Side-chain swaps in a nanobody against a cupin domain protein

The starting design is a nanobody (VHH) that sits against the strands of an (S)-ureidoglycine aminohydrolase cupin domain-containing protein from Microbacteriaceae. Every structure and effect here comes from computer modelling of the interface, not from measurement.

Target: MTAVEGLDPVVALAVDVPLDAVQVDDVLDGEPATGTVVLGEFDGREYGVWEITPGAMSDVENDEFFVVVAGAGSVEFLDDEVVVHLVPGSVMTLSAGARTIWTVTQTLRKVWMAT

Starting nanobody: QVQLVESGGGPVEAGGSLRLSCAASGRDLDDLTMAWFRQAPGKEREFLSVLLPDIPRPSIADSVKGRFTMSRDPAKITVYLQMNGLKPEDTAVYYCAAMPPGVLVRYKDPNRYDDWGQGTQVTVSS

Numbering is sequential along each chain, not by an antibody scheme. The binder's CDR3 loop runs along the target strand from Glu81 to His85, pairing backbones through binder Val103 and Val105. CDR2 covers target Val83 and Thr103 and reaches Leu28 in a target loop. Each trial alters the best design so far and is compared with it.

Trial 1. What happens with D54G in CDR2 and V105R in CDR3? Prediction: The pair scores far below the start. Binder Asp54 hydrogen-bonds to target His85, and Val105 pairs with the backbone of target Val83, but the variant has no reliable placement. Glycine removes the carboxylate and arginine brings a long, charged chain to the paired strand; either could be responsible.

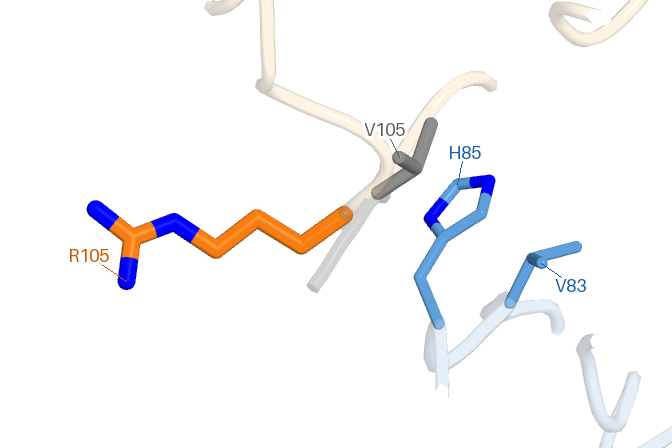
V105R overlaid on the earlier pose near target Val83 and His85, with the old side chain gray, the new one orange and target residues blue. Throughout, dashed lines are the polar contacts of just the one model drawn; a bond that most other predictions lack is treated as absent in the text.

Trial 2. How does V105I fare in CDR3? Prediction: It scores about level with the start, which stays. Isoleucine keeps the backbone hydrogen bond to target Val83. Like valine, it is branched at the beta carbon, a shape that suits strands.

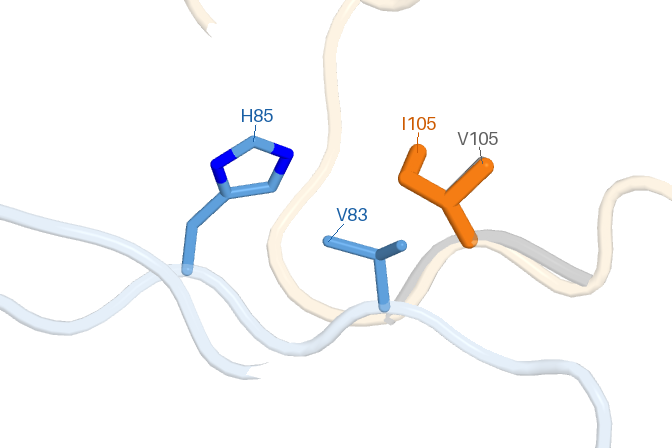
V105I beside target Val83 and His85.

Trial 3. What does G102P do in CDR3? Prediction: The swap is computed to be strongly unfavorable. The backbone of binder Gly102 hydrogen-bonds to target His85, whereas the proline variant cannot be placed with confidence. Proline lacks an amide hydrogen and restricts the backbone, which may disrupt this approach.

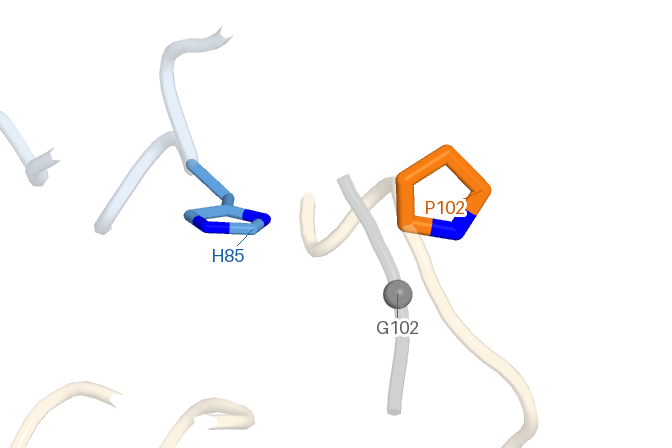
G102P beside target His85.

Trial 4. What follows from R57F in CDR2 together with V105I? Prediction: The predicted effect is positive, and both swaps are carried forward. Binder Arg57 touches target Leu28 and hydrogen-bonds to target Thr103. Phenylalanine gives up that bond but lies against target Leu28, Asp29, Ala56 and Ile101, while binder Pro56 gains contact with Asp29. Ile105 keeps its backbone pairing. Since V105I alone is neutral, the gain probably comes from the ring covering a largely nonpolar patch.

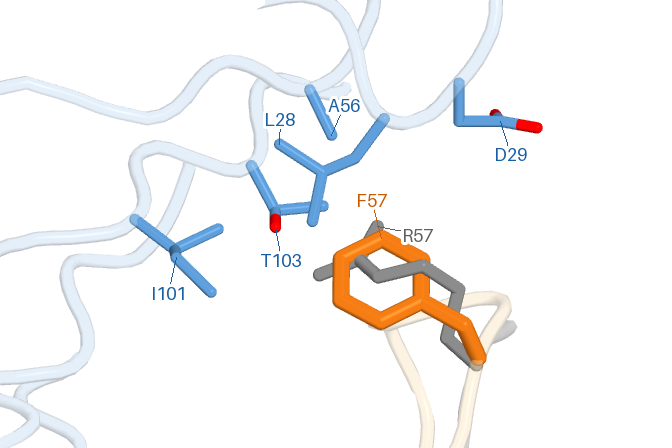
R57F among target Leu28, Asp29, Ala56, Ile101 and Thr103.

Trial 5. How does I55P in CDR2 compare? Prediction: It scores far below the best design so far. Binder Ile55 rests against target Val83 and Thr103; with proline, no dependable pose emerges. The ring may both shorten the side chain's reach and distort the loop.

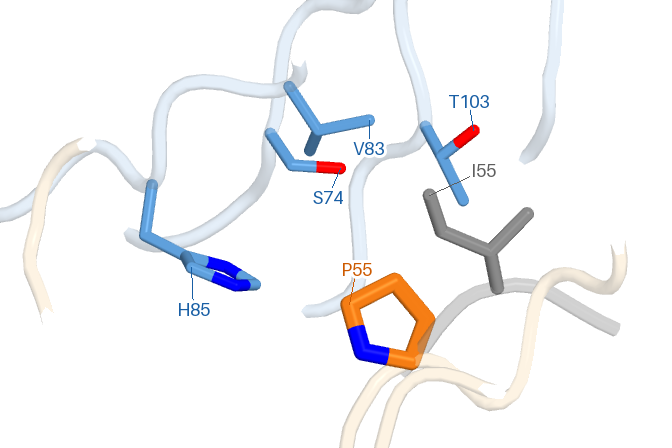
I55P near target Ser74, Val83, His85 and Thr103.

Trial 6. What is the effect of V103I in CDR3? Prediction: The computed effect is negligible, and the binder keeps Val103. Both residues pair with the backbone of target His85, a bond that should depend little on an extra side-chain carbon.

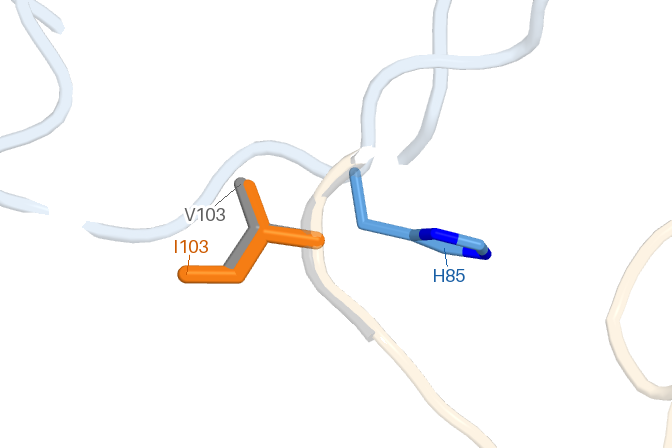
V103I beside target His85.

Trial 7. And L104V in CDR3? Prediction: This swap is computed to be favorable and is kept. Binder Leu104 lies against target Val82, while valine only grazes Val82, Val83 and Val84. The contacts do not explain the gain, though valine's preference for strands might steady the paired segment.

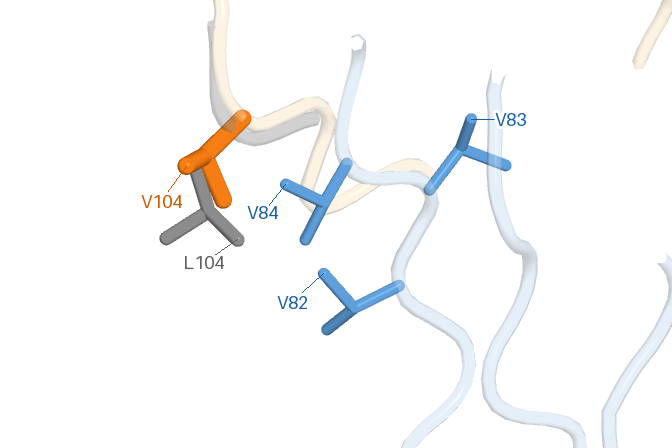
L104V alongside target Val82, Val83 and Val84.

Trial 8. What comes of L52R in CDR2 with Y107E in CDR3? Prediction: The predicted effect is strongly negative. Binder Leu52 touches target Val83, and Tyr107 spans target Glu76, Glu81, Val82 and Val83, hydrogen-bonding to Glu76. The variant's position is uncertain. Arginine would put charge by a nonpolar residue and glutamate would face two acids, but their effects cannot be separated.

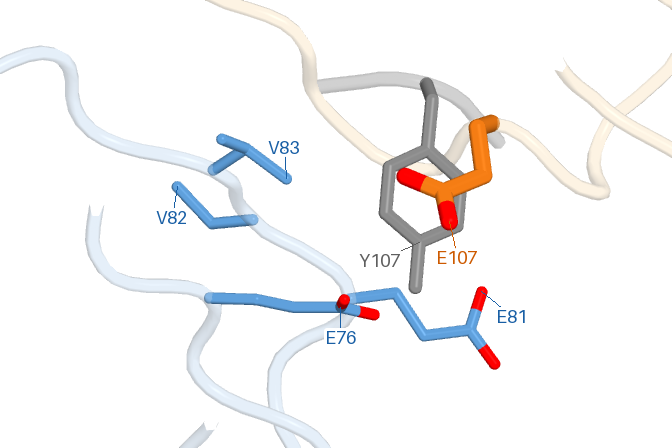
Y107E near target Glu76, Glu81, Val82 and Val83.

Trial 9. How do D54G and I55Q fare together in CDR2? Prediction: They score far below the best design so far. Binder Gly54 loses aspartate's bond to target His85 and just brushes target Thr103. Gln55 trades isoleucine's close fit against Val83 and Thr103 for glancing contact with these, Ser74 and Glu76. Binder Gly102 also loses its bond to His85. The loop seems to sit more loosely, through either swap or both.

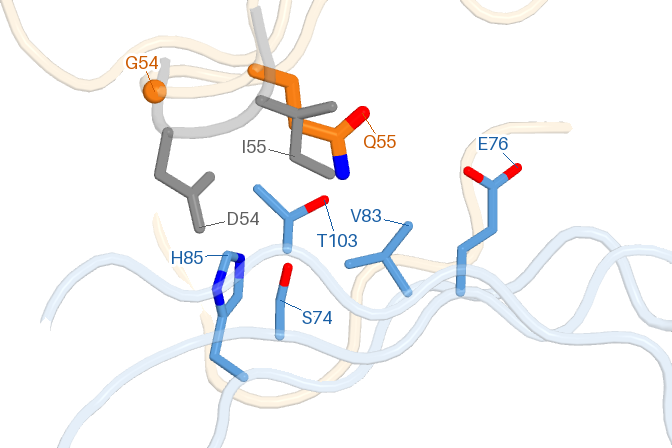
I55Q and D54G near target Ser74, Glu76, Val83, His85 and Thr103.

Trial 10. What does L52I do in CDR2? Prediction: It is computed to be roughly neutral and is not adopted. Isoleucine preserves leucine's contact with target Val83. Binder Asp54 and Gly102 both lose their hydrogen bonds to target His85, which suggests that those bonds are not decisive by themselves.

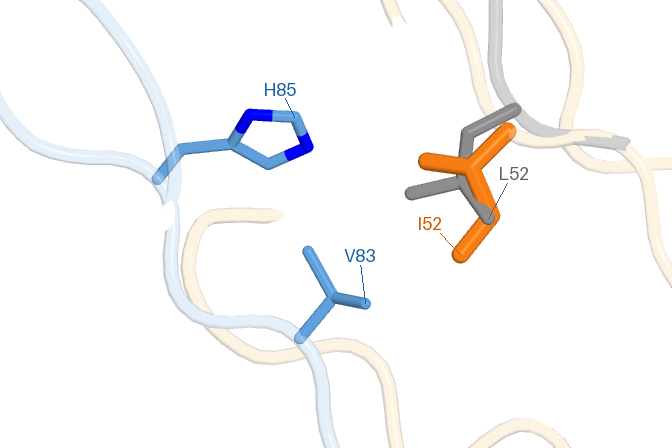
L52I near target Val83 and His85.

Trial 11. What about I105K with Y107H, both in CDR3? Prediction: The combination is computed to be very unfavorable. No trustworthy pose replaces the one in which binder Ile105 pairs with target Val83 and Tyr107 bonds to target Glu76. Lysine lacks beta branching and histidine has less reach than tyrosine; either change might unsettle the loop.

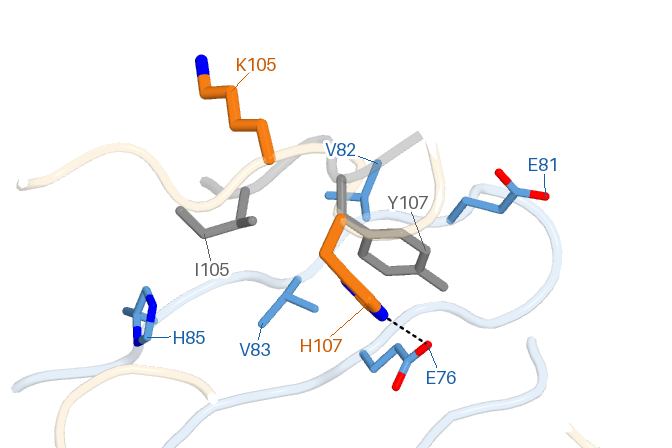
Y107H and I105K near target Glu76, Glu81, Val82, Val83 and His85.

Trial 12. What results from P56D and F57K in CDR2? Prediction: The predicted effect is large and negative. Binder Pro56 touches target Asp29, and Phe57 covers target Leu28, Ala56 and Ile101, but the variant's placement is unresolved. Aspartate could repel Asp29, and lysine could cover the patch poorly. Neither is tested alone.

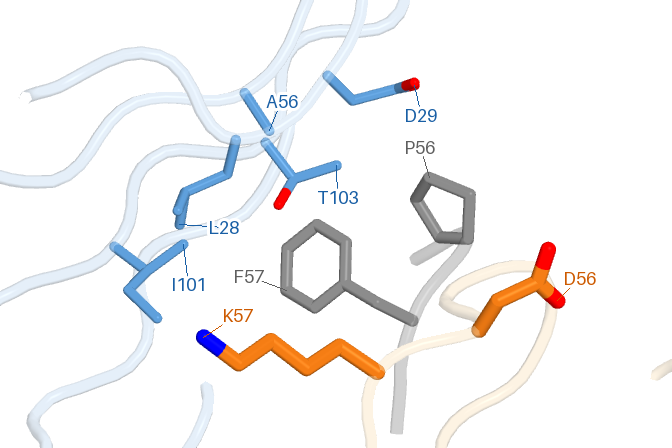
F57K and P56D near target Leu28, Asp29, Ala56, Ile101 and Thr103.

Trial 13. How does I55L fare in CDR2? Prediction: It scores below the best design so far. Leucine keeps isoleucine's contact with target Thr103 but loses target Val83, and binder Phe57 loses target Ala56. New backbone bonds from binder Val103 to target His85 and binder Tyr107 to target Glu81 do not compensate. Side-chain shape appears to matter here, beyond hydrophobicity.

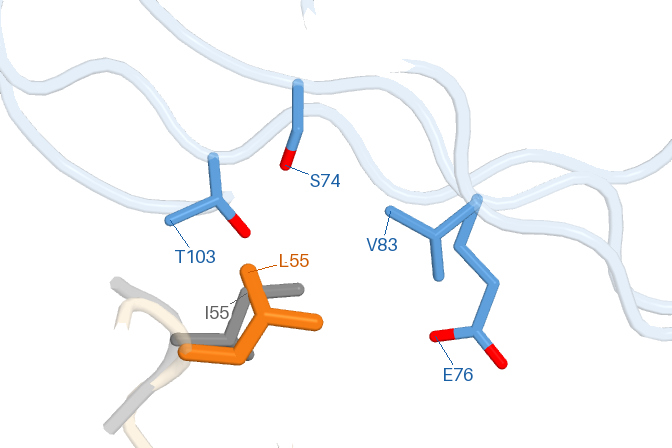
I55L near target Ser74, Glu76, Val83 and Thr103.

Trial 14. What happens with I105F in CDR3? Prediction: The swap is computed to be strongly unfavorable. Binder Ile105 pairs with target Val83, while the phenylalanine variant finds no convincing pose. As valine and isoleucine both serve here, the position probably needs a compact, beta-branched residue.

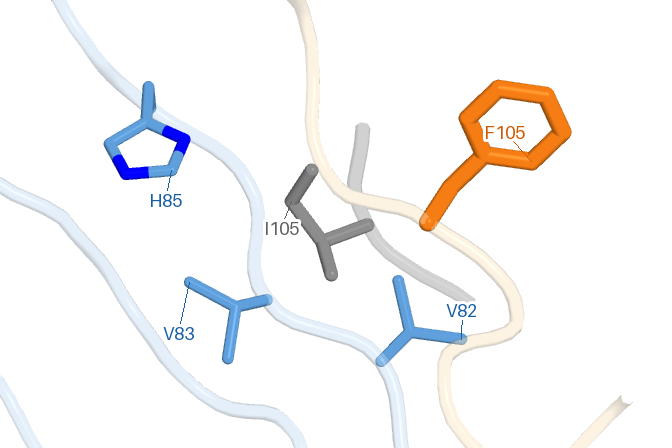
I105F overlaid on the earlier pose near target Val82, Val83 and His85.

Trial 15. How does I55L combine with S59L in CDR2? Prediction: The predicted effect is negative. Binder Leu55 again holds target Thr103 without Val83. Binder Ser59, which by now hydrogen-bonds to target Glu76, becomes a leucine that merely rests against it. Binder Phe57 loses target Ile101, and Gly102 its bond to target His85. I55L is unfavorable alone, so the role of S59L is unclear.

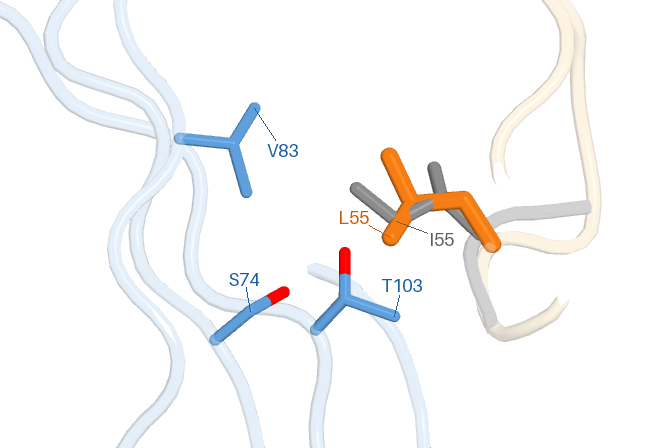
I55L near target Ser74, Val83 and Thr103.

Trial 16. What does L52S do in CDR2? Prediction: It scores far below the best design so far. Binder Leu52 lies against target Val83, but with serine the complex cannot be modelled reliably. A small polar side chain probably leaves too little nonpolar surface there.

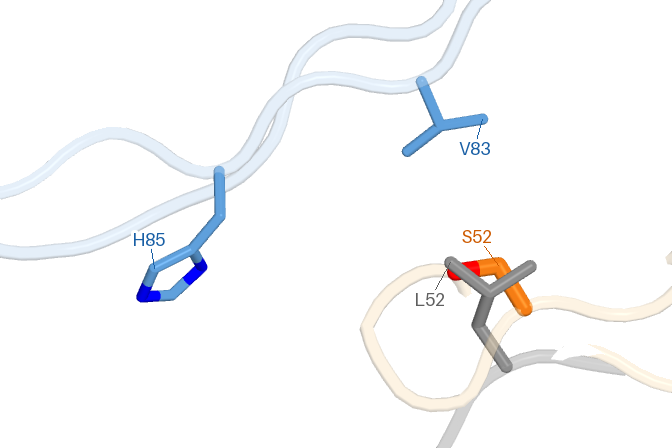
L52S near target Val83 and His85.

Trial 17. What is the effect of K108A in CDR3? Prediction: It scores above the best design so far and is carried forward. Alanine still touches target Glu81 but gives up lysine's salt bridge to it. Binder Tyr107 gains backbone pairing with Glu81, and binder Val103 adds a bond to target His85. The shorter side chain may let the strands settle together, although the same bonds appear with the unfavorable I55L, so they cannot be the whole explanation.

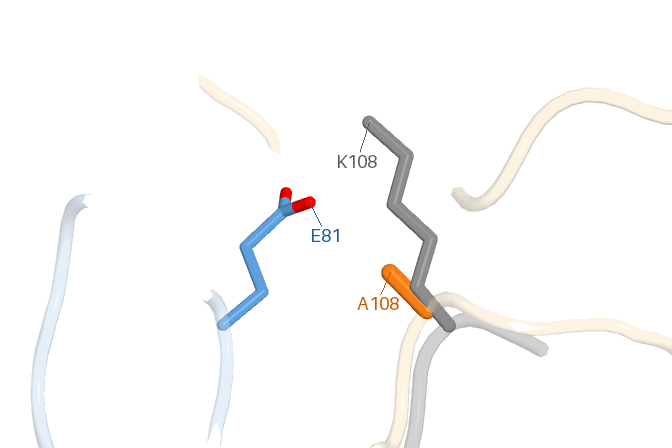
K108A beside target Glu81.

Trial 18. How does L52M in CDR2 compare? Prediction: The two designs score about the same, and binder Leu52 stays. Methionine, also nonpolar and similar in size, maintains the contact with target Val83.

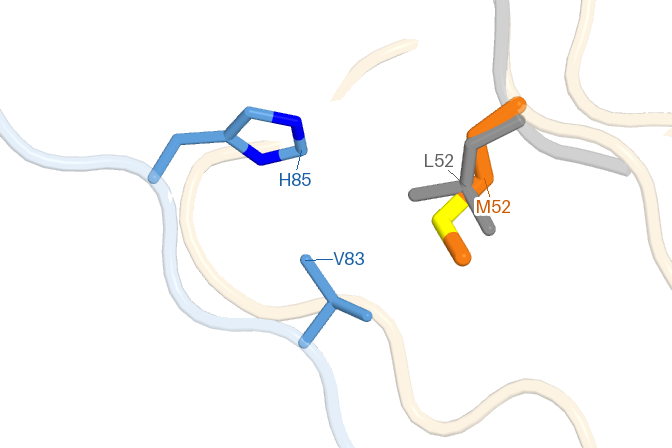
L52M near target Val83 and His85.

The best design overall carries R57F, L104V, V105I and K108A. It scores far above the start, and its interface is predicted with confidence.

Final nanobody: QVQLVESGGGPVEAGGSLRLSCAASGRDLDDLTMAWFRQAPGKEREFLSVLLPDIPFPSIADSVKGRFTMSRDPAKITVYLQMNGLKPEDTAVYYCAAMPPGVVIRYADPNRYDDWGQGTQVTVSS

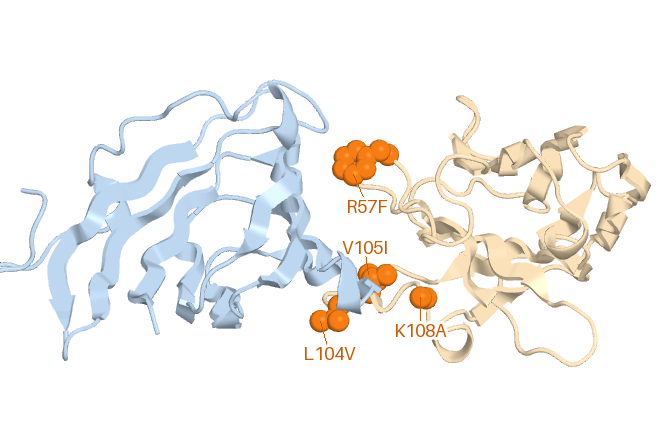
The final complex, with the target pale blue, the binder pale orange and side chains that differ from the start as orange spheres.

The predictions favor a binder whose CDR3 pairs with the target strand from Glu81 to His85. That means valine or isoleucine at binder positions 103 and 105, valine over leucine at 104, and alanine over lysine at 108, despite the lost salt bridge. Binder Tyr107 spans target Glu76 to Val83's end of the site and is worth keeping, though it is only replaced alongside other swaps.

In CDR2, the predictions favor leucine, isoleucine or methionine at 52 against target Val83, isoleucine at 55 across target Val83 and Thr103, and phenylalanine at 57 over target Leu28, Ala56 and Ile101. Binder Asp54, Pro56 and Ser59 add contacts whose separate value is uncertain. The swaps to avoid are proline at 55 or 102, leucine at 55, serine at 52 and phenylalanine at 105. Charged replacements at 52, 56, 57, 105 and 107 also fare poorly, though only paired swaps support that warning.